A glutamate near the end of the target chain, a bacterial Roadblock/LC7 domain-containing protein, hydrogen-bonds to the backbone of two different binder loops. The binder is a 113-residue nanobody, numbered sequentially along its chain and not by an antibody scheme. All structures and binding effects here, however plausible, are computed and not measured.

Target: MTFLVFLAYYFIMPFEKLLKDLVEKIDAKGAILLDWEGESVVHYGTIDEYDLKVLGAYQVIILNHFKNVRNRDNIKYFQMKFSDSVIQFLPINNDYYVFLFFQNKESAPRAFHNLQQVVDVFAREIA

Starting binder: QVQLVESGGGLVQPGRSLRLSCAASGYLYGYLGKAWYRQAPGKQRELVASIRLTGKTKYADSVKGRFTISRDNGKNTVYLQMNSLKPEDTAVYYCNVVREDYWGQGTQVTVSS

Predicted starting complex, target first:
């Protein structure tokens, strides 16, 4: 158990730094790498850790709901704009997703561009 | 706009060691998998070693047990530790991003008496 947890942490650390660089580059509040069940693999941000994880898990639930309604159609990404914030949610592959949370709505195109680049890095390096 | 800078080459006697460095510049390029290649005069460029972001490595059979590829934790630098050098290791060594066609200037390694 402890040895496996250590190995998983050691291999995950570069992905946390990748999220850190993304969050800092676009001045976001948080980012999180999620598995297919909505569980956090790695996260980074100034937002409370519990809040970020809950927000991320809800995005996976929402995605799964849309998959059920649309039957076999593949959602490429989605974005939600709130009064004071924006979320962007992109699949990496069938097993992983990235969620990004930020407050500067004017940054949304720049945020999306950078998020796509990070998703490409995850896709190339996880496979 | 990827720039890869190799360093650490030189002239050494057989049996000695060298450590090559590959520094990458660019926002995300430090996270991409890296590989060392080498090209001797009149020969094709060949893979020497590669390392993924996950730490997974591959080596050419001719260097297994003698060379070790490593990367700085989350930093933009990859290393090739070359031990027990042989004249056959004489080549220009290049660092590249895996699956990319970006090449640095290379660094000359010469193993000779």
């Amino acid at each position: 158990m402890t040895f496996l947890v250590f190995l998983a942490y050691y291999f995950i650390m570069p992905f946390e730094k990748l999220l850190k660089d993304l969050v800092e580059k676009i001045d976001a509040k948080g980012a999180i790498l999620l598995d297919w069940e909505g569980e956090s693999v790695v996260h980074y941000g100034t937002i409370d850790e519990y809040d970020l994880k809950v927000l991320g898990a809800y995005q996976v639930i929402i995605l799964n709901h849309f998959k059920n309604v649309r039957n076999r159609d593949n959602i490429k990404y989605f974005q939600m704009k709130f009064s004071d914030s924006v979320i962007q949610f992109l699949p990496i592959n069938n097993d992983y997703y990235v969620f990004l949370f930020f407050q500067n709505k004017e940054s949304a195109p720049r945020a999306f561009h950078n998020l796509q680049q990070v998703v490409d890095v995850f896709a190339r390096e996880i496979a | 706009q990827v720039q890869l800078v190799e360093s650490g080459g030189g002239l050494v006697q057989p049996g000695r060691s060298l450590r090559l460095s590959c520094a990458a510049s660019g926002y995300l390029y430090g996270y991409l998998g890296k590989a060392w290649y080498r090209q001797a005069p009149g020969k094709q460029r060949e893979l020497v070693a590669s390392i993924r972001l996950t730490g997974k490595t591959k080596y050419a059979d001719s260097v297994k047990g003698r060379f070790t590829i490593s990367r700085d934790n989350g930093k933009n630098t990859v290393y090739l530790q070359m031990n027990s050098l042989k004249p056959e290791d004489t080549a220009v060594y290049y660092c590249n991003v895996v699956r990319e066609d970006y090449w640095g200037q290379g660094t000359q390694v010469t193993v000779s008496s």

That glutamate, E125, lies on a mostly helical surface where nonpolar P14, F15, L18, V118 and V121 mix with charged K17, D21 and R124. The binder covers it mainly with CDR1 and CDR2. Mutations are always in the binder, and their contact partners are always in the target. Each variant is built on the baseline, the best design so far, and compared with it.

## Variant 1: L53N and E100W

In CDR2, L53 rests on P14, F15 and E125, while E100 in CDR3 forms a salt bridge with R124. The predicted verdict on L53N with E100W is destabilizing for binding. No reliable pose emerges, but losing either a nonpolar contact or a charge pair could explain the result.

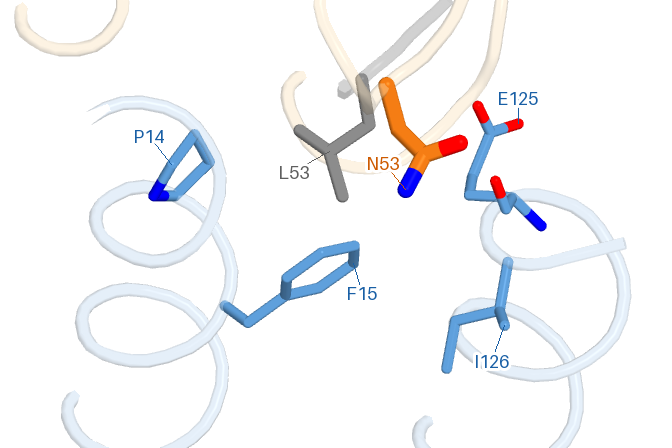
L53N overlaid on the baseline pose, with the old side chain gray, the new one orange, and target P14, F15, E125 and I126 blue. These views use one predicted model apiece and draw its polar contacts as dashes; only those that persist from model to model count as bonds in the text.

## Variant 2: L32Y and V97W

L32 in CDR1 lies against V121 and R124, and V97 in CDR3 only grazes R124. Predicted binding after L32Y and V97W is reduced. The binder's placement becomes uncertain. Added bulk may be the trouble, though neither ring can be singled out.

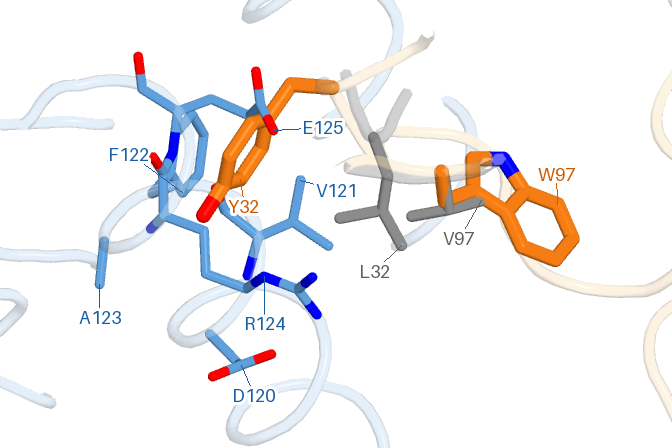
L32Y and V97W overlaid on the baseline pose, near target D120, V121, R124 and E125.

## Variant 3: T54R and V98Y

T54 in CDR2 touches F15, and V98 in CDR3 brushes R124. The thing to know about T54R with V98Y is that it is predicted to weaken the interaction. Without a dependable pose, one guess is that a long, charged arginine sits poorly beside the ring of F15.

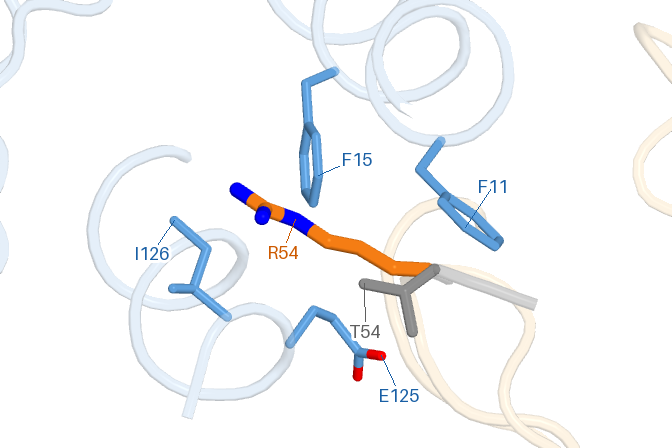
T54R overlaid on the baseline pose, near target F11, F15, E125 and I126.

## Variant 4: L53T and R99S

L53 covers P14 and F15, whereas R99 in CDR3 hardly reaches R124. If L53T and R99S are applied, binding is expected to go down. The new contacts are unresolved, but threonine, like asparagine, would bring a polar group to a nonpolar patch.

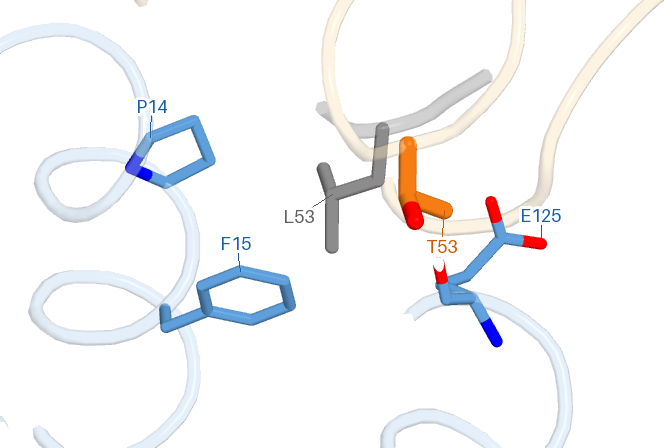
L53T overlaid on the baseline pose, near target P14, F15 and E125.

## Variant 5: R52K

R52 in CDR2 hydrogen-bonds to the backbone of R124 and E125. The R52K variant is predicted to be a better binder than the baseline, and replaces it. K52 bonds to the backbone of R124 and A127 and leans on E125. Its compact amine may fit the backbone oxygens at this helix end better than arginine's broad, flat group.

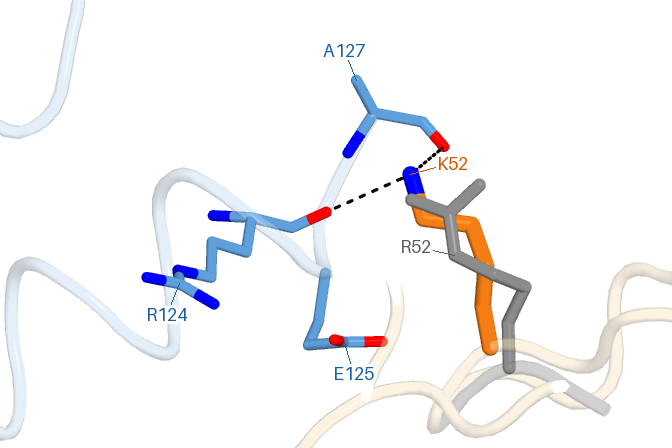
R52K beside target R124, E125 and A127.

## Variant 6: L28I and G55S

L28 in CDR1 nestles among Q117, V118 and V121, while G55 in CDR2 has no lasting contact. The computed verdict on L28I with G55S is strongly destabilizing, with no trustworthy pose. Isoleucine's branch near the backbone may spoil the fit against the helix, although serine could also contribute.

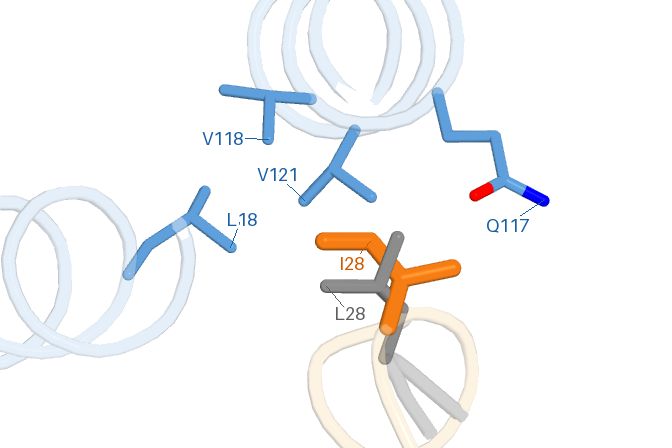
L28I beside target L18, Q117, V118 and V121.

## Variant 7: L53V and G55M

L53 contacts P14, F15 and E125, and G55 has no regular partner. Predicted binding after L53V and G55M is improved, so both carry forward. V53 keeps leucine's contacts, including the backbone hydrogen bond to E125. M55 finds no steady partner, and K52 stops leaning on E125. Valine preserves the nonpolar character, but these contacts do not explain the gain.

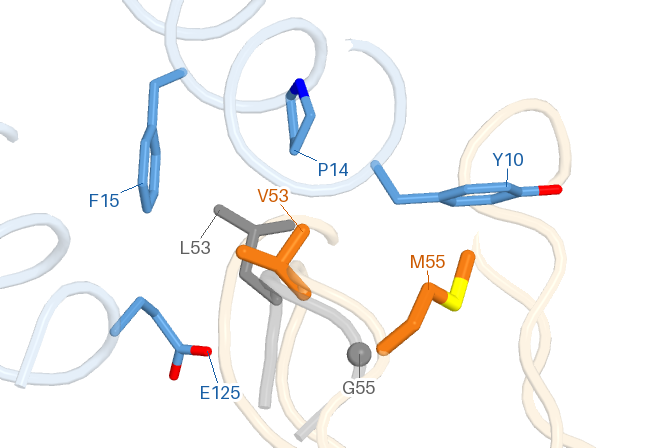
L53V and G55M beside target Y10, P14, F15 and E125.

## Variant 8: Y31F, G33A and T54L

In CDR1, Y31 lies across K17, L18 and D21, hydrogen-bonding to K17 and D21, and the G33 backbone bonds to E125. T54 now touches F11 and F15. Together, Y31F, G33A and T54L are predicted to weaken the interaction greatly. No clear pose remains. Losing the tyrosine hydroxyl is a plausible cause, as is crowding at either of the other positions.

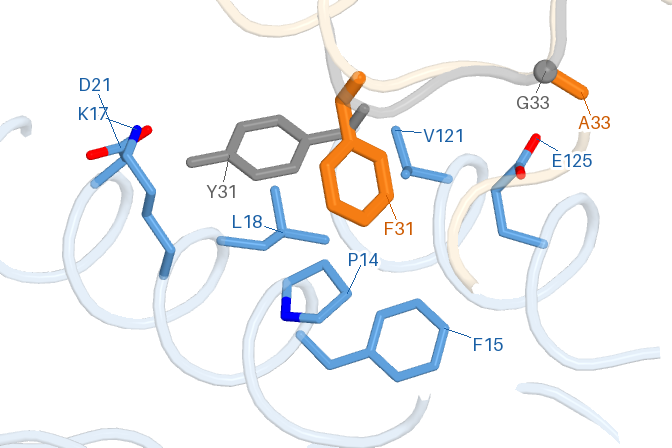
Y31F and G33A overlaid on the baseline pose, near target K17, L18, D21 and E125.

## Variant 9: G33Q and K52M

G33 holds E125 through its backbone, and K52 bonds to the backbone of A127. If G33Q and K52M are applied, binding is expected to fall sharply. The geometry is uncertain, but methionine cannot supply lysine's hydrogen bond, and glutamine may not fit where glycine does.

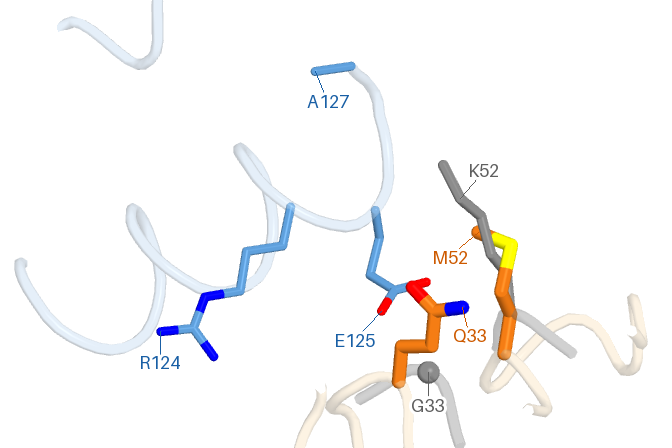
K52M and G33Q beside target R124, E125 and A127.

## Variant 10: L32R

In this baseline, L32 sits against V121. The L32R variant is modelled as a far worse binder and cannot be placed with confidence. As the only mutation, arginine is responsible, probably because it brings a positive charge onto nonpolar V121 and close to R124.

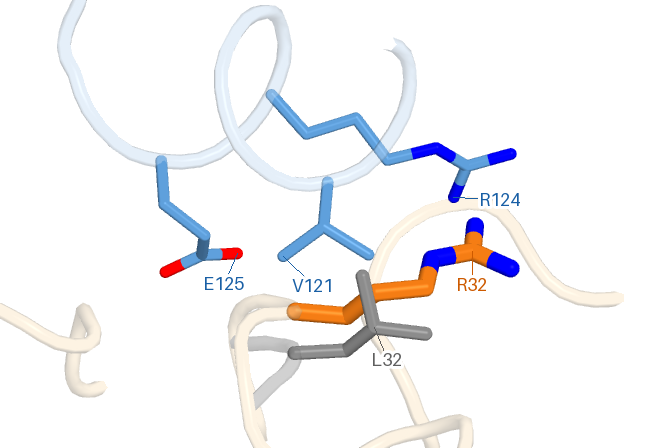
L32R overlaid on the baseline pose, near target V121, R124 and E125.

## Variant 11: G30E, L32Y and R99G

L32 touches V121, while G30 in CDR1 and R99 lack stable contacts. The predicted verdict on G30E, L32Y and R99G is stabilizing, and all three enter the baseline. Y32 covers V121 and R124 and hydrogen-bonds to D120. E30 pairs with K17 but sits near the like-charged D21, and G99 skims R124.

Elsewhere, binder Y27 gains a hydrogen bond to N114, Y31 reaches V121 and K52 regains E125, while L28 loses V118. Tyrosine at 32 may help by adding a polar bond without giving up packing, though its share is not isolated. This also casts suspicion on V97W in variant 2.

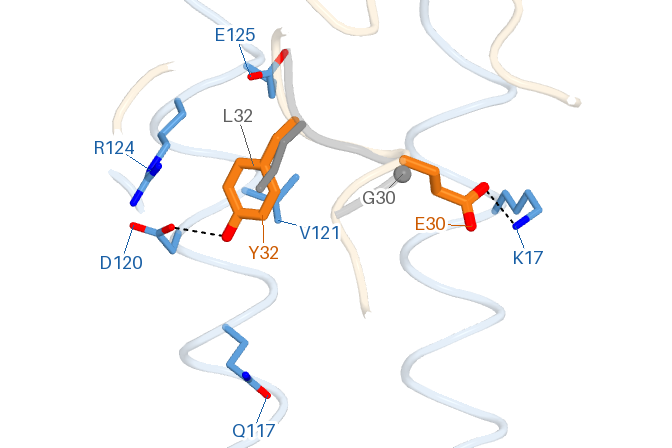
L32Y and G30E beside target K17, D120, V121 and R124.

## Variant 12: K52L and V53A

K52 bonds to the backbone of R124 and A127, and V53 rests on P14, F15 and E125. Predicted binding after K52L and V53A is greatly reduced, with no settled pose. Leucine lacks the amine and alanine offers less nonpolar surface, so either could loosen CDR2.

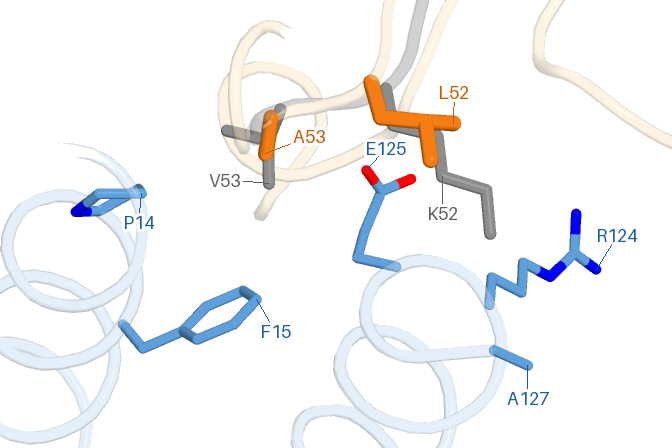
V53A and K52L beside target P14, F15, R124, E125 and A127.

## Variant 13: E30I and K56R

E30 makes its salt bridge with K17 close to D21, and K56 in CDR2 just reaches A127. E30I with K56R is predicted to strengthen the interaction, and both are kept. R56 hydrogen-bonds to the A127 backbone, while I30 only grazes K17. Binder L28 recovers V118 and Y32 settles against D120, though Y31 loses V121. The salt bridge appears dispensable, and the gain may come from the new bond, from relief of repulsion near D21, or from both.

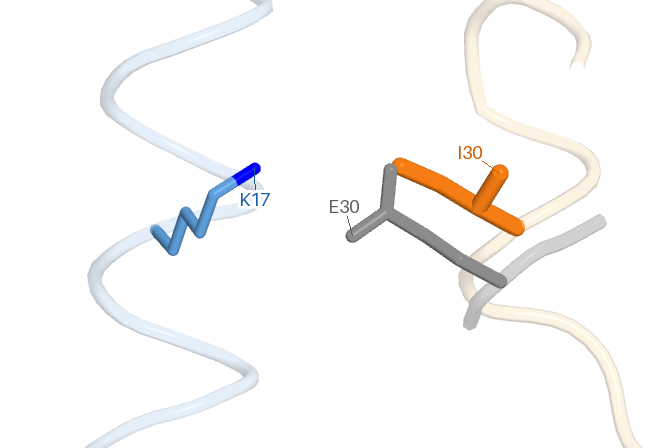
E30I beside target K17.

## Variant 14: Y27F and T54K

Y27 in CDR1 lies against D21, K25 and N114 and hydrogen-bonds to N114. T54 touches F11 and F15. If Y27F and T54K are applied, binding is expected to drop steeply. With no reliable pose, the candidate causes are the missing hydroxyl and a charge placed against aromatic rings.

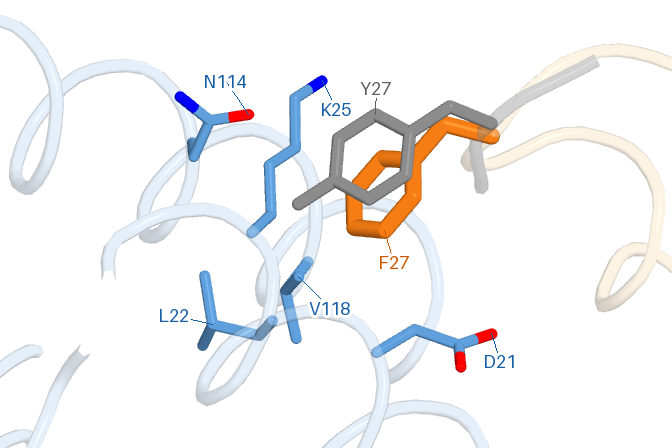
Y27F beside target D21, L22, K25, N114 and V118.

## Variant 15: Y27F

Y27F alone removes the hydroxyl that bonds to N114. This variant is predicted to be about as good a binder as the baseline, which keeps Y27. F27 loses N114 but stays against D21 and K25, so the hydroxyl seems to matter little. That points to T54K in variant 14, consistent with the T54R result in variant 3.

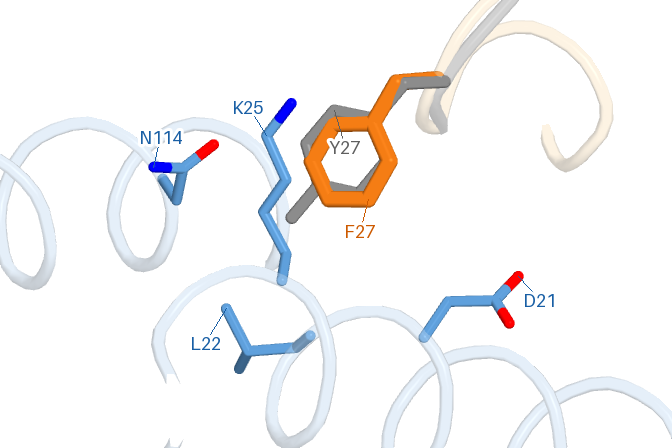
Y27F beside target D21, L22, K25 and N114.

## Variant 16: Y29Q, Y31D and R56K

Y29 in CDR1 brushes Q117, Y31 engages K17, L18 and D21, and R56 bonds to A127. The computed verdict on Y29Q, Y31D and R56K is strongly destabilizing. The pose is unresolved, but Y31D is the likeliest cause, since it removes the ring and would put an acid near D21.

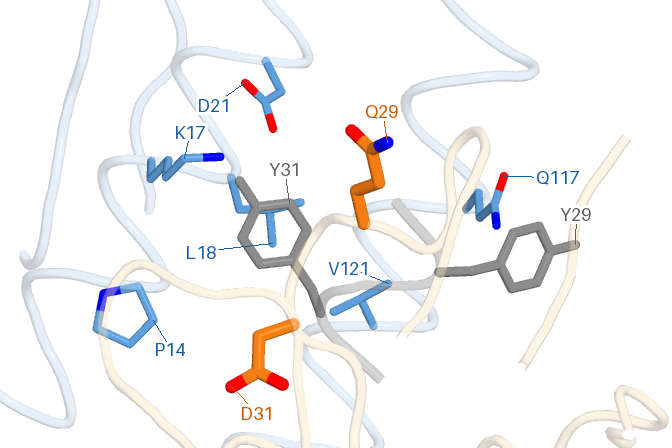
Y31D and Y29Q overlaid on the baseline pose, near target K17, L18, D21 and Q117.

## Variant 17: Y27F, Y31F and Y32R

These three tyrosines all make hydrogen bonds: Y27 to N114, Y31 to K17 and D21, and Y32 to D120. Predicted binding after Y27F, Y31F and Y32R is much reduced, and no convincing placement emerges. Given variant 10, arginine at 32 could be enough, so the cost of Y31F remains unknown.

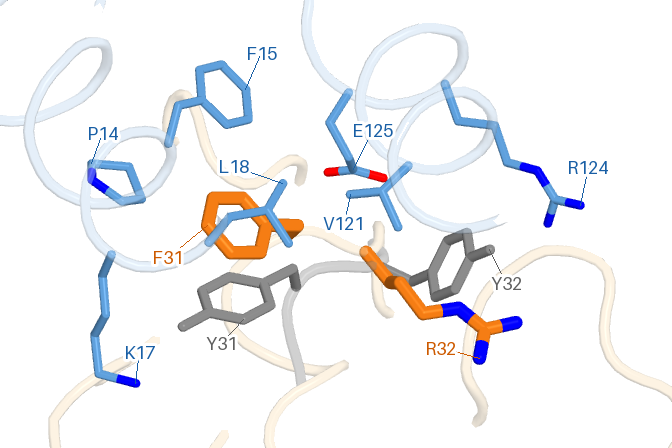
Y31F and Y32R overlaid on the baseline pose, near target K17, L18, V121 and R124.

## Variant 18: Y27N

Y27 spans D21, K25 and N114. The thing to know about Y27N is that it is predicted to weaken the interaction severely. N27 scarcely meets K25, and the binder's neighbouring L28 loses V118. Since phenylalanine is tolerated, the ring is probably what counts, both as a packing surface and as support for the loop.

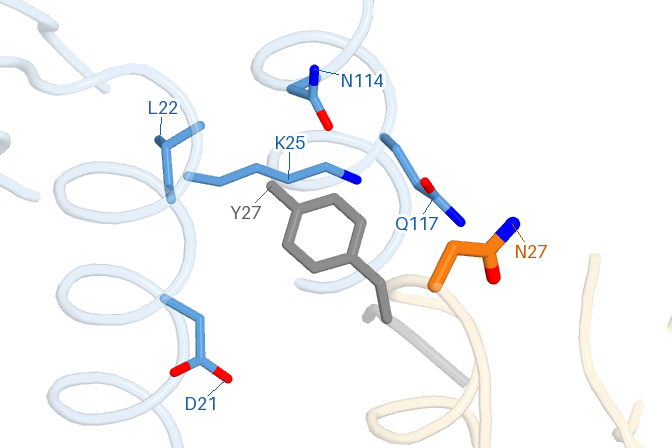
Y27N beside target D21, L22, K25, N114 and Q117.

## Variant 19: Y32R, G33K and G99S

Y32 contacts D120, V121 and R124, G33 bonds to E125, and G99 lightly touches R124. If Y32R, G33K and G99S are applied, binding is expected to go far down. No firm pose is found. Arginine at 32 is again suspect, and lysine at 33 may crowd the backbone's approach to E125.

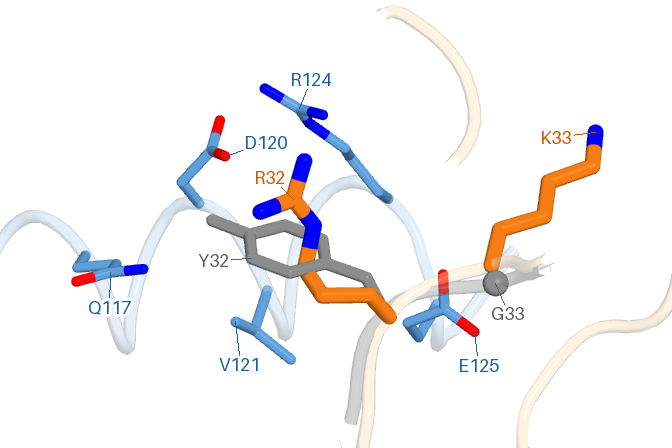
Y32R and G33K overlaid on the baseline pose, near target D120, V121, R124 and E125.

## The resulting design

The best design is variant 13, predicted to bind far better than the start. It carries G30I, L32Y, R52K, L53V, G55M, K56R and R99G. In its confidently modelled interface, M55 also touches target Y10, and the V98 backbone hydrogen-bonds to R124.

Final binder: QVQLVESGGGLVQPGRSLRLSCAASGYLYIYYGKAWYRQAPGKQRELVASIKVTMRTKYADSVKGRFTISRDNGKNTVYLQMNSLKPEDTAVYYCNVVGEDYWGQGTQVTVSS

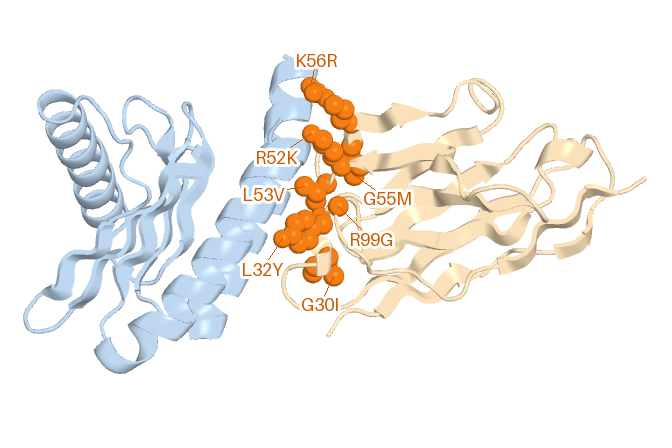
The final complex, with the target pale blue, the binder pale orange, and side chains that differ from the start as orange spheres.

## What this target wants

In CDR1, the predictions favor an aromatic ring at 27 against D21 and K25, and leucine at 28 against Q117 and V118. They also favor tyrosine at 31 between K17 and D21, tyrosine at 32 across D120, V121 and R124, and glycine at 33, whose backbone meets E125.

In CDR2, they favor lysine at 52 and arginine at 56 to bond with the target backbone around A127, nonpolar valine at 53 on P14 and F15, and small, uncharged threonine at 54. In CDR3, E100 retains its salt bridge with R124, despite lying near D120.

The clearest things to avoid, each predicted from a single mutation, are arginine at 32 and asparagine in place of the ring at 27. Combined mutations argue more tentatively against polar or very small residues at 53, positive charge at 54, nonpolar residues at 52, and replacing L28, Y31 or G33.